Researcher: A tryptophan sits on a strand of our target, the 8-oxo-dGTP diphosphatase from Albimonas, with a helix of the starting minibinder resting against it.

The target sequence: MTRHPGPLGPAQGDPDEAFALAAPWERPGEEAAAAVYAVDEAGRILMQLRDDLPGLAGAGRWSPFGGGVEPGETLREAAVREFLEETGLHLAPRGLVPWARAISGRASRMRLYTYLARLPAPAEAIRLGEGAGFALWTPRQMRAIPLTQALAEASLALAGRIEAGTLPPLD

The starting binder: MSKLEKAMELYEKLNKGKNISSEEFIELVQEVFEIYIGEKPSLEDVGFFNKKKLRRVLKRLIIDLREEEEE

Predicted starting complex, target first:
């Protein structure tokens, strides 16, 4: 049995190939964003209702929490930072599991990377820093809400994986 | 009552209610989310920033529901 990399995961960075394609990967742009689908023990997914303000991408639609990768950050560092800023909850970088990647429909063609994680606390502990609101949605409910376009396929695929009981272990 | 009619009712209730208690606000949030998913979510599973943002979300929801009826 070959030895796995062990505790060095976040420091090594995740390659694009670790993330399943949620849409055609055509001419990805230079900028990236990282987001987290936090899943609770009941298989519900924490989602953000985007703020309905002029010029704000995805306003009025649901998305995982996340945001732009800053210079010098890995994808995991950005995902953890954005999740903390937006929810007040801490994630362990080693507990993130690469999920899916997509390209934003905006002119920048921003690369969007998503992780799965265990929701680290009950939703009552959330201190919402951005957006209009949040909810823990079941897989069935995920199919009923308006999702951000770029991540709709990734979100629905996650819902299907949870319903099928084939989600990778989350700690 | 249709989703559009419910959304309009909640929007009017929010706009005309000057002193909405915390309990009344939470109930409105549950009713708004019910429009999205067809059932009331548990209070501990949802959150909303404030009354001003709820009003804006309702306005967006009404616009979207009207567009669906025009199809």
């Amino acid at each position: 049995m070959t030895r796995h990399p062990g505790p060095l995961g976040p420091a090594q960075g995740d390659p694009d190939e670790a993330f399943a394609l949620a849409a055609p990967w055509e001419r990805p742009g230079e900028e990236a964003a990282a987001a987290v689908y936090a899943v609770d023990e009941a298989g519900r997914i924490l989602m953000q209702l985007r703020d309905d303000l002029p010029g704000l991408a995805g306003a009025g639609r649901w998305s995982p929490f996340g945001g732009g990768v800053e210079p010098g950050e890995t994808l995991r560092e950005a995902a953890v930072r954005e999740f903390l800023e937006e929810t007040g909850l801490h994630l362990a970088p080693r507990g993130l599991v690469p999920w899916a990647r997509a390209i934003s429909g905006r002119a920048s063609r921003m690369r969007l990377y998503t992780y799965l994680a265990r929701l680290p606390a009950p939703a009552e502990a959330i201190r919402l820093g951005e957006g209009a609101g949040f909810a823990l949605w079941t897989p069935r409910q995920m199919r009923a809400i308006p999702l951000t376009q770029a991540l709709a396929e990734a979100s629905l695929a996650l819902a299907g994986r949870i319903e099928a009981g084939t989600l990778p272990p989350l700690d | 009552m249709s989703k559009l009619e419910k959304a309009m009712e909640l929007y009017e209730k929010l706009n005309k209610g000057k002193n909405i208690s915390s309990e009344e606000f939470i109930e409105l949030v549950q009713e708004v989310f019910e429009i999205y998913i067809g059932e009331k979510p548990s209070l501990e599973d949802v959150g909303f920033f404030n009354k001003k943002k709820l009003r804006r979300v309702l306005k967006r929801l009404i616009i979207d529901l009207r567009e669906e009826e025009e199809e």

How do they fit together?

Modeller: All structures and binding effects here are computed, so none is an experimental finding. That tryptophan is the target's W137, and the binder's second helix covers it along with W62 and P146. A short binder strand pairs with the target backbone around F134, while the third helix brings positive side chains to the target's D51 and D52.

Researcher: Would one expect the F49->G mutant to bind less well than the starting design?

Modeller: No, better binding is predicted, and it becomes the baseline. Binder F49, in the loop after the strand, makes only a backbone hydrogen bond to target A132, which glycine keeps. Binder K53 loses its salt bridge to target D51. The contacts don't explain the gain, though glycine may let the loop turn more easily.

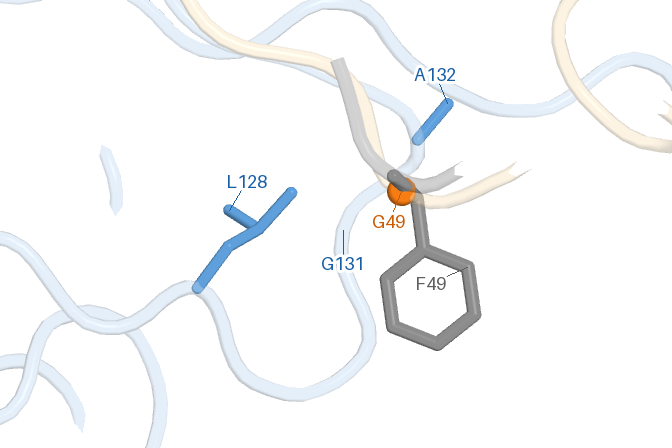
F49->G near target L128, G131 and A132, with the old side chain in gray, the new in orange and target residues in blue. Only one of the repeated predictions is pictured each time, with dashes for its possible hydrogen bonds; the text goes by what most predictions agree on, which may be fewer bonds.

Researcher: Can a mutant with E39->V and F48->Y out-bind the baseline?

Modeller: No, it is predicted to fall far short, with no reliable placement on the target. Binder E39, in the loop after the second helix, hydrogen-bonds to target Q141, which valine's side chain cannot do. Binder F48 lies against target L49, A132 and G133, where tyrosine would add a hydroxyl to largely nonpolar surroundings. Either mutation could be responsible.

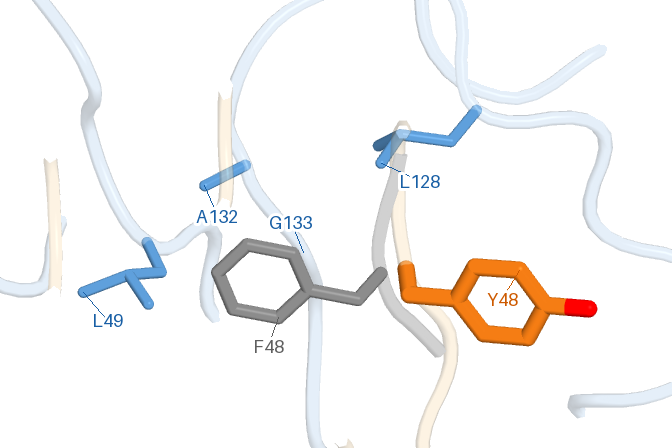
F48->Y beside target L49, L128, A132 and G133.

Researcher: Which way does affinity move with D45->E and G49->L?

Modeller: Sharply downward in the prediction, and the binding arrangement becomes uncertain. Binder D45, just before the strand, forms a salt bridge with target R44 and a backbone hydrogen bond with L136. Glutamate keeps the charge but may reach too far. Leucine could constrain the loop beside target A132, although the starting design accommodates phenylalanine there. The two effects can't be separated.

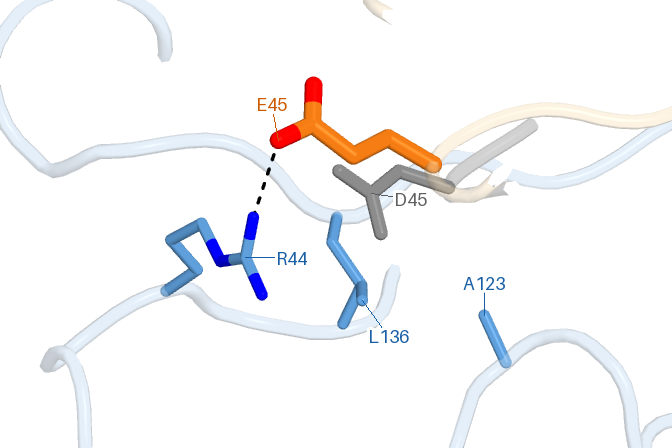
D45->E beside target R44, A123 and L136.

Researcher: What happens to affinity when E44->K is introduced?

Modeller: Predicted affinity falls, so the baseline stays. This binder loop position touches target E124 with either side chain. Reversing the charge might seem attractive opposite a glutamate, but no salt bridge forms, and the contacts leave the decline unexplained.

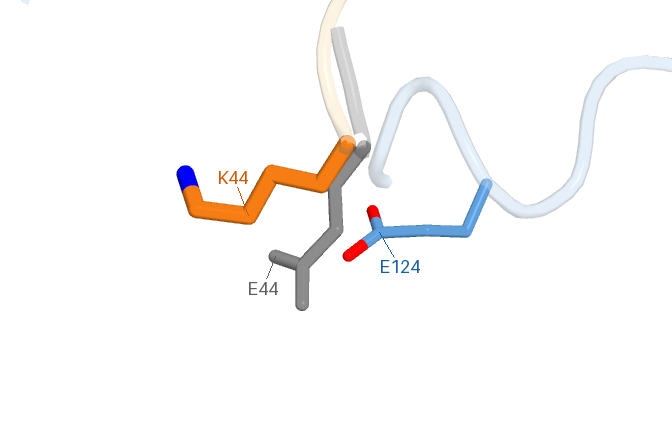
E44->K next to target E124.

Researcher: Should we anticipate weaker binding from R60->H?

Modeller: Yes, weaker binding is anticipated. Binder R60, on the third helix, forms a salt bridge with target D52. Histidine, shorter and mostly neutral, settles against target P54 and A59 instead. Binder Y36 gains a hydrogen bond to the backbone of target G60, but that apparently doesn't repay the lost charge pair.

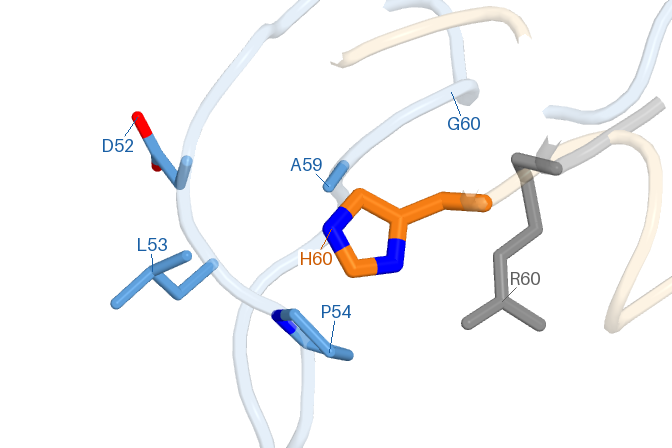
R60->H among target D52, P54 and A59.

Researcher: Can the E39->Q mutant beat the baseline?

Modeller: No, its computed binding is far poorer, and it has no dependable position on the target. Glutamine is about the size of binder E39 and could in principle still hydrogen-bond to target Q141. That suggests the negative charge matters, and that E39->V alone might have sunk the earlier double mutant.

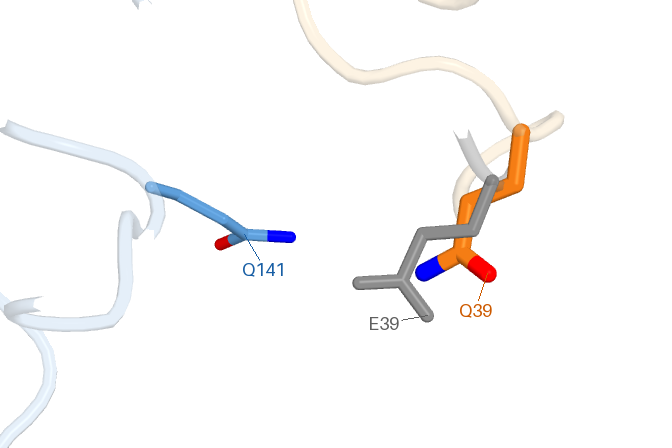
E39->Q next to target Q141.

Researcher: Where does R56->E take the affinity?

Modeller: Steeply downward, according to the prediction. Binder R56, on the third helix, pairs with target D51 and lies against D52 and L53. Glutamate holds no lasting contact, probably because the aspartates repel it. Binder K53 picks up a salt bridge with D51 and touches G131, while binder F48 slips off target G133.

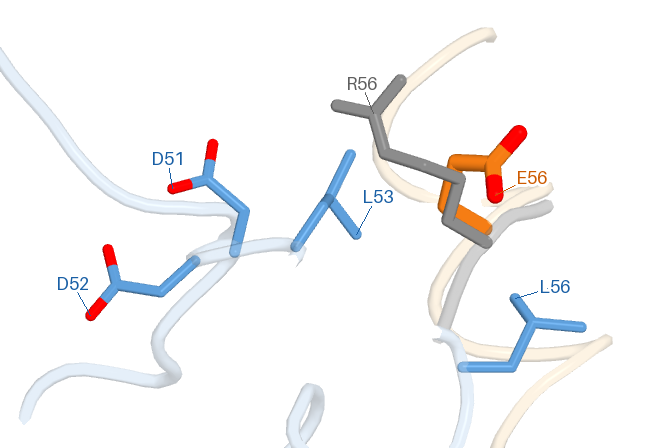
R56->E facing target D51, D52 and L53.

Researcher: What does V57->I do to affinity?

Modeller: Predicted affinity rises, and this mutant is the new baseline. Binder V57, also on the third helix, touches target L49. Isoleucine keeps that contact and reaches A132 as well, so its extra carbon plausibly fills a small nonpolar gap.

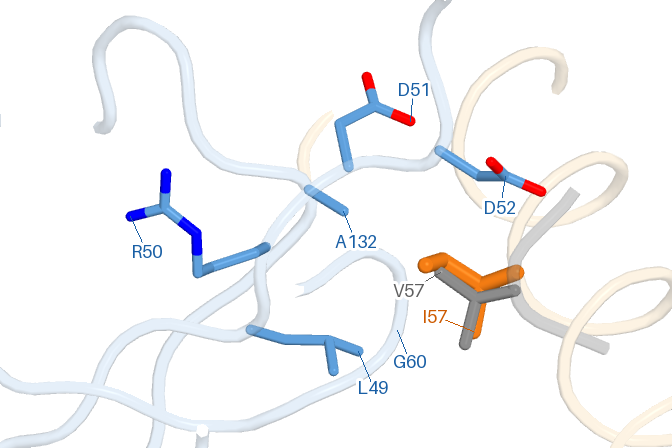
V57->I beside target L49 and A132.

Researcher: Would one expect F33->Y with F48->M to weaken binding?

Modeller: No, stronger binding is expected, and both mutations carry forward. On the binder's second helix, Y33 keeps phenylalanine's contacts with target W62 and W137 and also meets L49 and A135. On the strand, flexible M48 stays against target A132 and G133 but gives up L49. Binder K53 loses a hydrogen bond to the backbone of target E130. The pair may share the nonpolar surface better, but neither can be credited alone.

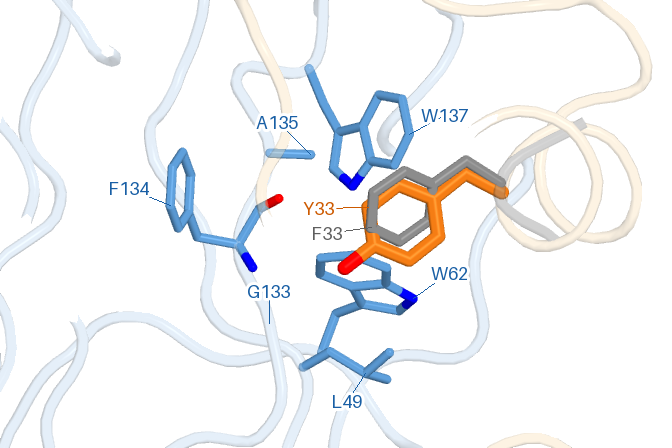
F33->Y among target L49, W62, A135 and W137.

Researcher: Can Y36->H improve on that baseline?

Modeller: No, it is predicted to fall well behind, with no trustworthy docking. Binder Y36, about a helical turn from Y33, rests on target L49, W62 and P146. Histidine's smaller, more polar ring probably covers that greasy surface poorly.

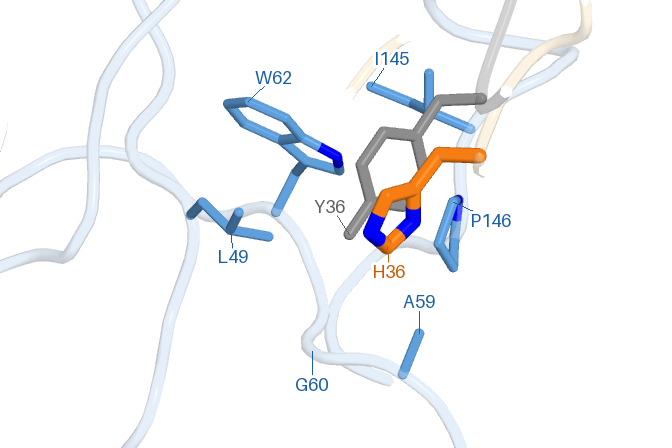
Y36->H near target L49, W62 and P146.

Researcher: In which direction does affinity go with E39->A?

Modeller: Far downward in the model, which no longer settles on a complex. In the present baseline, binder E39 forms a salt bridge with target R140 as well as its hydrogen bond to Q141. Alanine's methyl group can supply neither.

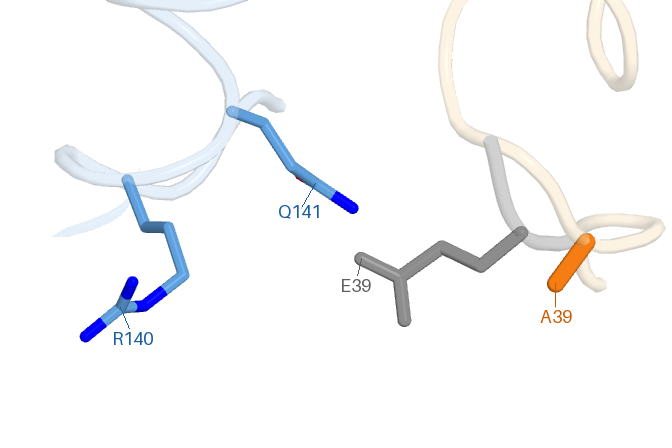
E39->A beside target R140 and Q141.

Researcher: What becomes of affinity with R56->K?

Modeller: Computed affinity drops. Lysine keeps the charge, but trades arginine's salt bridge with target D51 for hydrogen bonds to the backbone of D51 and G55. Binder K53 takes over the bridge and shifts its hydrogen bonds from the backbone of target G129 and G131 to that of E130, while binder R60 loses its bridge to D52. Arginine's broad, flat tip seems to organize this network in a way charge alone cannot.

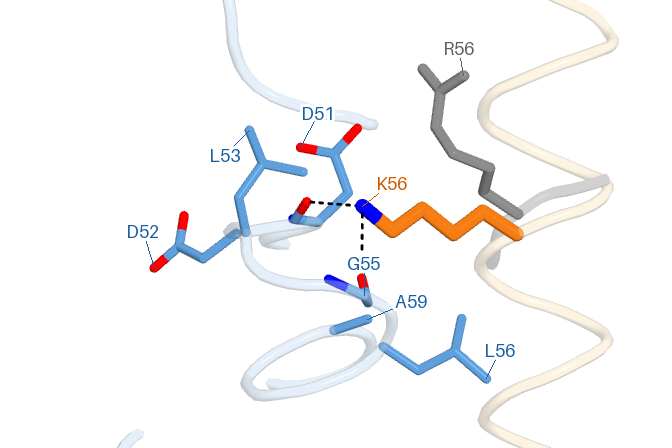
R56->K near target D51, D52, G55 and L56.

Researcher: Is the E39->R mutant likely to bind less well than the baseline?

Modeller: Yes, much weaker binding is predicted, and its placement is unreliable. Arginine would put a positive charge where binder E39 pairs with target R140, beside Q141. Repulsion may contribute, but neutral replacements also fare badly, so the shared cause is probably the missing carboxylate.

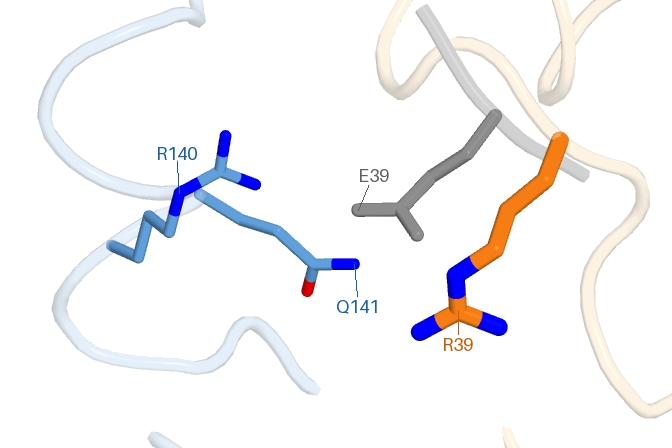
E39->R facing target R140 and Q141.

Researcher: Can E27->D together with E44->K out-bind the baseline?

Modeller: No, the prediction is roughly a tie, and neither is kept. Binder position 27, on the second helix, stays clear of the target with either acid. Binder K44 still touches target E124 but sits near the like charge of target R44. Binder K53 gains contact with target G131, while Y33 loses A135 and M48 loses G133. E44->K alone looked worse earlier, but the baseline has changed too, so we can't say D27 compensates.

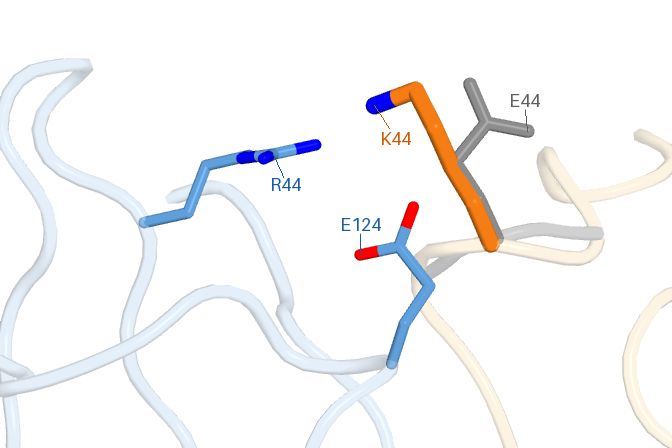
E44->K near target R44 and E124.

Researcher: Which way does Y33->N shift affinity?

Modeller: A long way down in the prediction, leaving no convincing bound arrangement. Binder Y33 spans target L49, W62, A135 and W137. Asparagine is small and polar and would probably leave much of that surface uncovered. Phenylalanine and tyrosine both fit, which points to a need for a large ring.

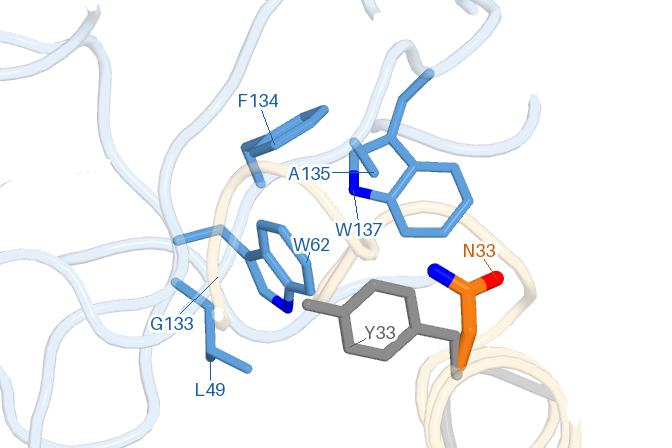
Y33->N, laid onto the earlier design's pose, among target L49, W62, A135 and W137.

Researcher: How does affinity respond to I37->Q?

Modeller: Predicted affinity falls steeply, and where the binder sits becomes unclear. Binder I37, on the second helix, presses against target W137 and Q141. Glutamine puts a polar amide in place of branched hydrocarbon, likely a poor partner for the tryptophan ring here.

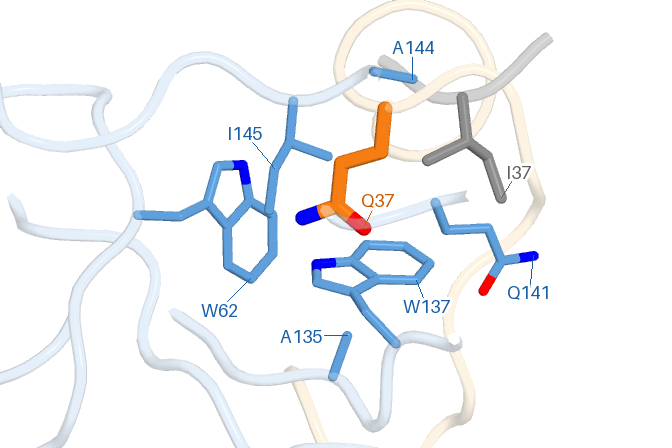
I37->Q, laid onto the earlier design's pose, beside target W137 and Q141.

Researcher: Would one anticipate a loss of binding with E44->R?

Modeller: No, comparable binding is anticipated, and the baseline stands. The binder's new arginine touches target E124, as glutamate and lysine do, again without a salt bridge. Positive charge here seems to buy nothing.

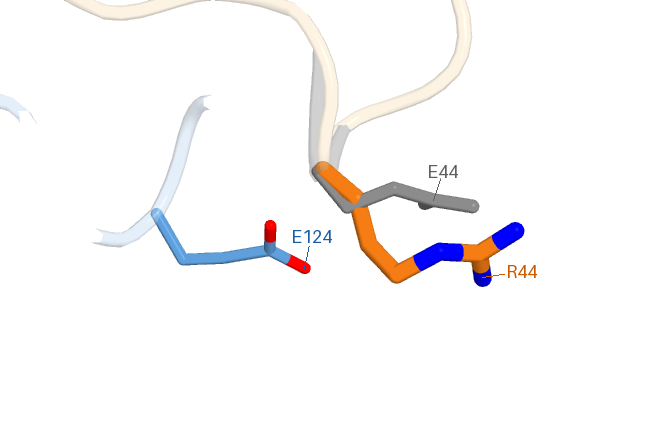
E44->R next to target E124.

Researcher: Which design comes out best overall?

Modeller: The one carrying F33->Y, F48->M, F49->G and V57->I. It is predicted to bind far better than the start, and its modelled interface is confident.

Its sequence: MSKLEKAMELYEKLNKGKNISSEEFIELVQEVYEIYIGEKPSLEDVGMGNKKKLRRILKRLIIDLREEEEE

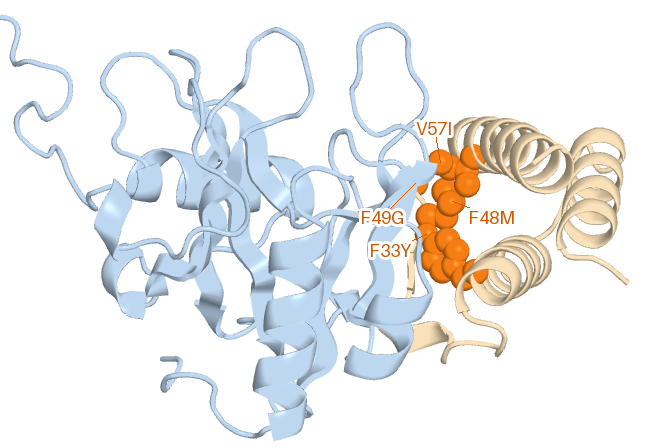
The whole final complex, with the target pale blue, the binder pale orange and side chains that differ from the start as orange spheres.

Researcher: So what does this target want from a binder?

Modeller: The predictions favor nonpolar cover over the target's L49, W62, W137 and P146, supplied by large aromatic rings at binder positions 33 and 36 and isoleucine at 37 and 57. Alongside, they favor backbone hydrogen bonds from binder D45, G47 and G49 to target L136, F134 and A132. Methionine suits position 48, at least together with Y33.

Around that core, they favor matched charges: binder E39 against target R140 and Q141, and arginines at 56 and 60 against D51 and D52. Binder D45 pairs with target R44, though it is never changed alone. The things to avoid are small or polar replacements at 33, 36 and 37, removing the acid at 39, and giving up either arginine, even for lysine at 56.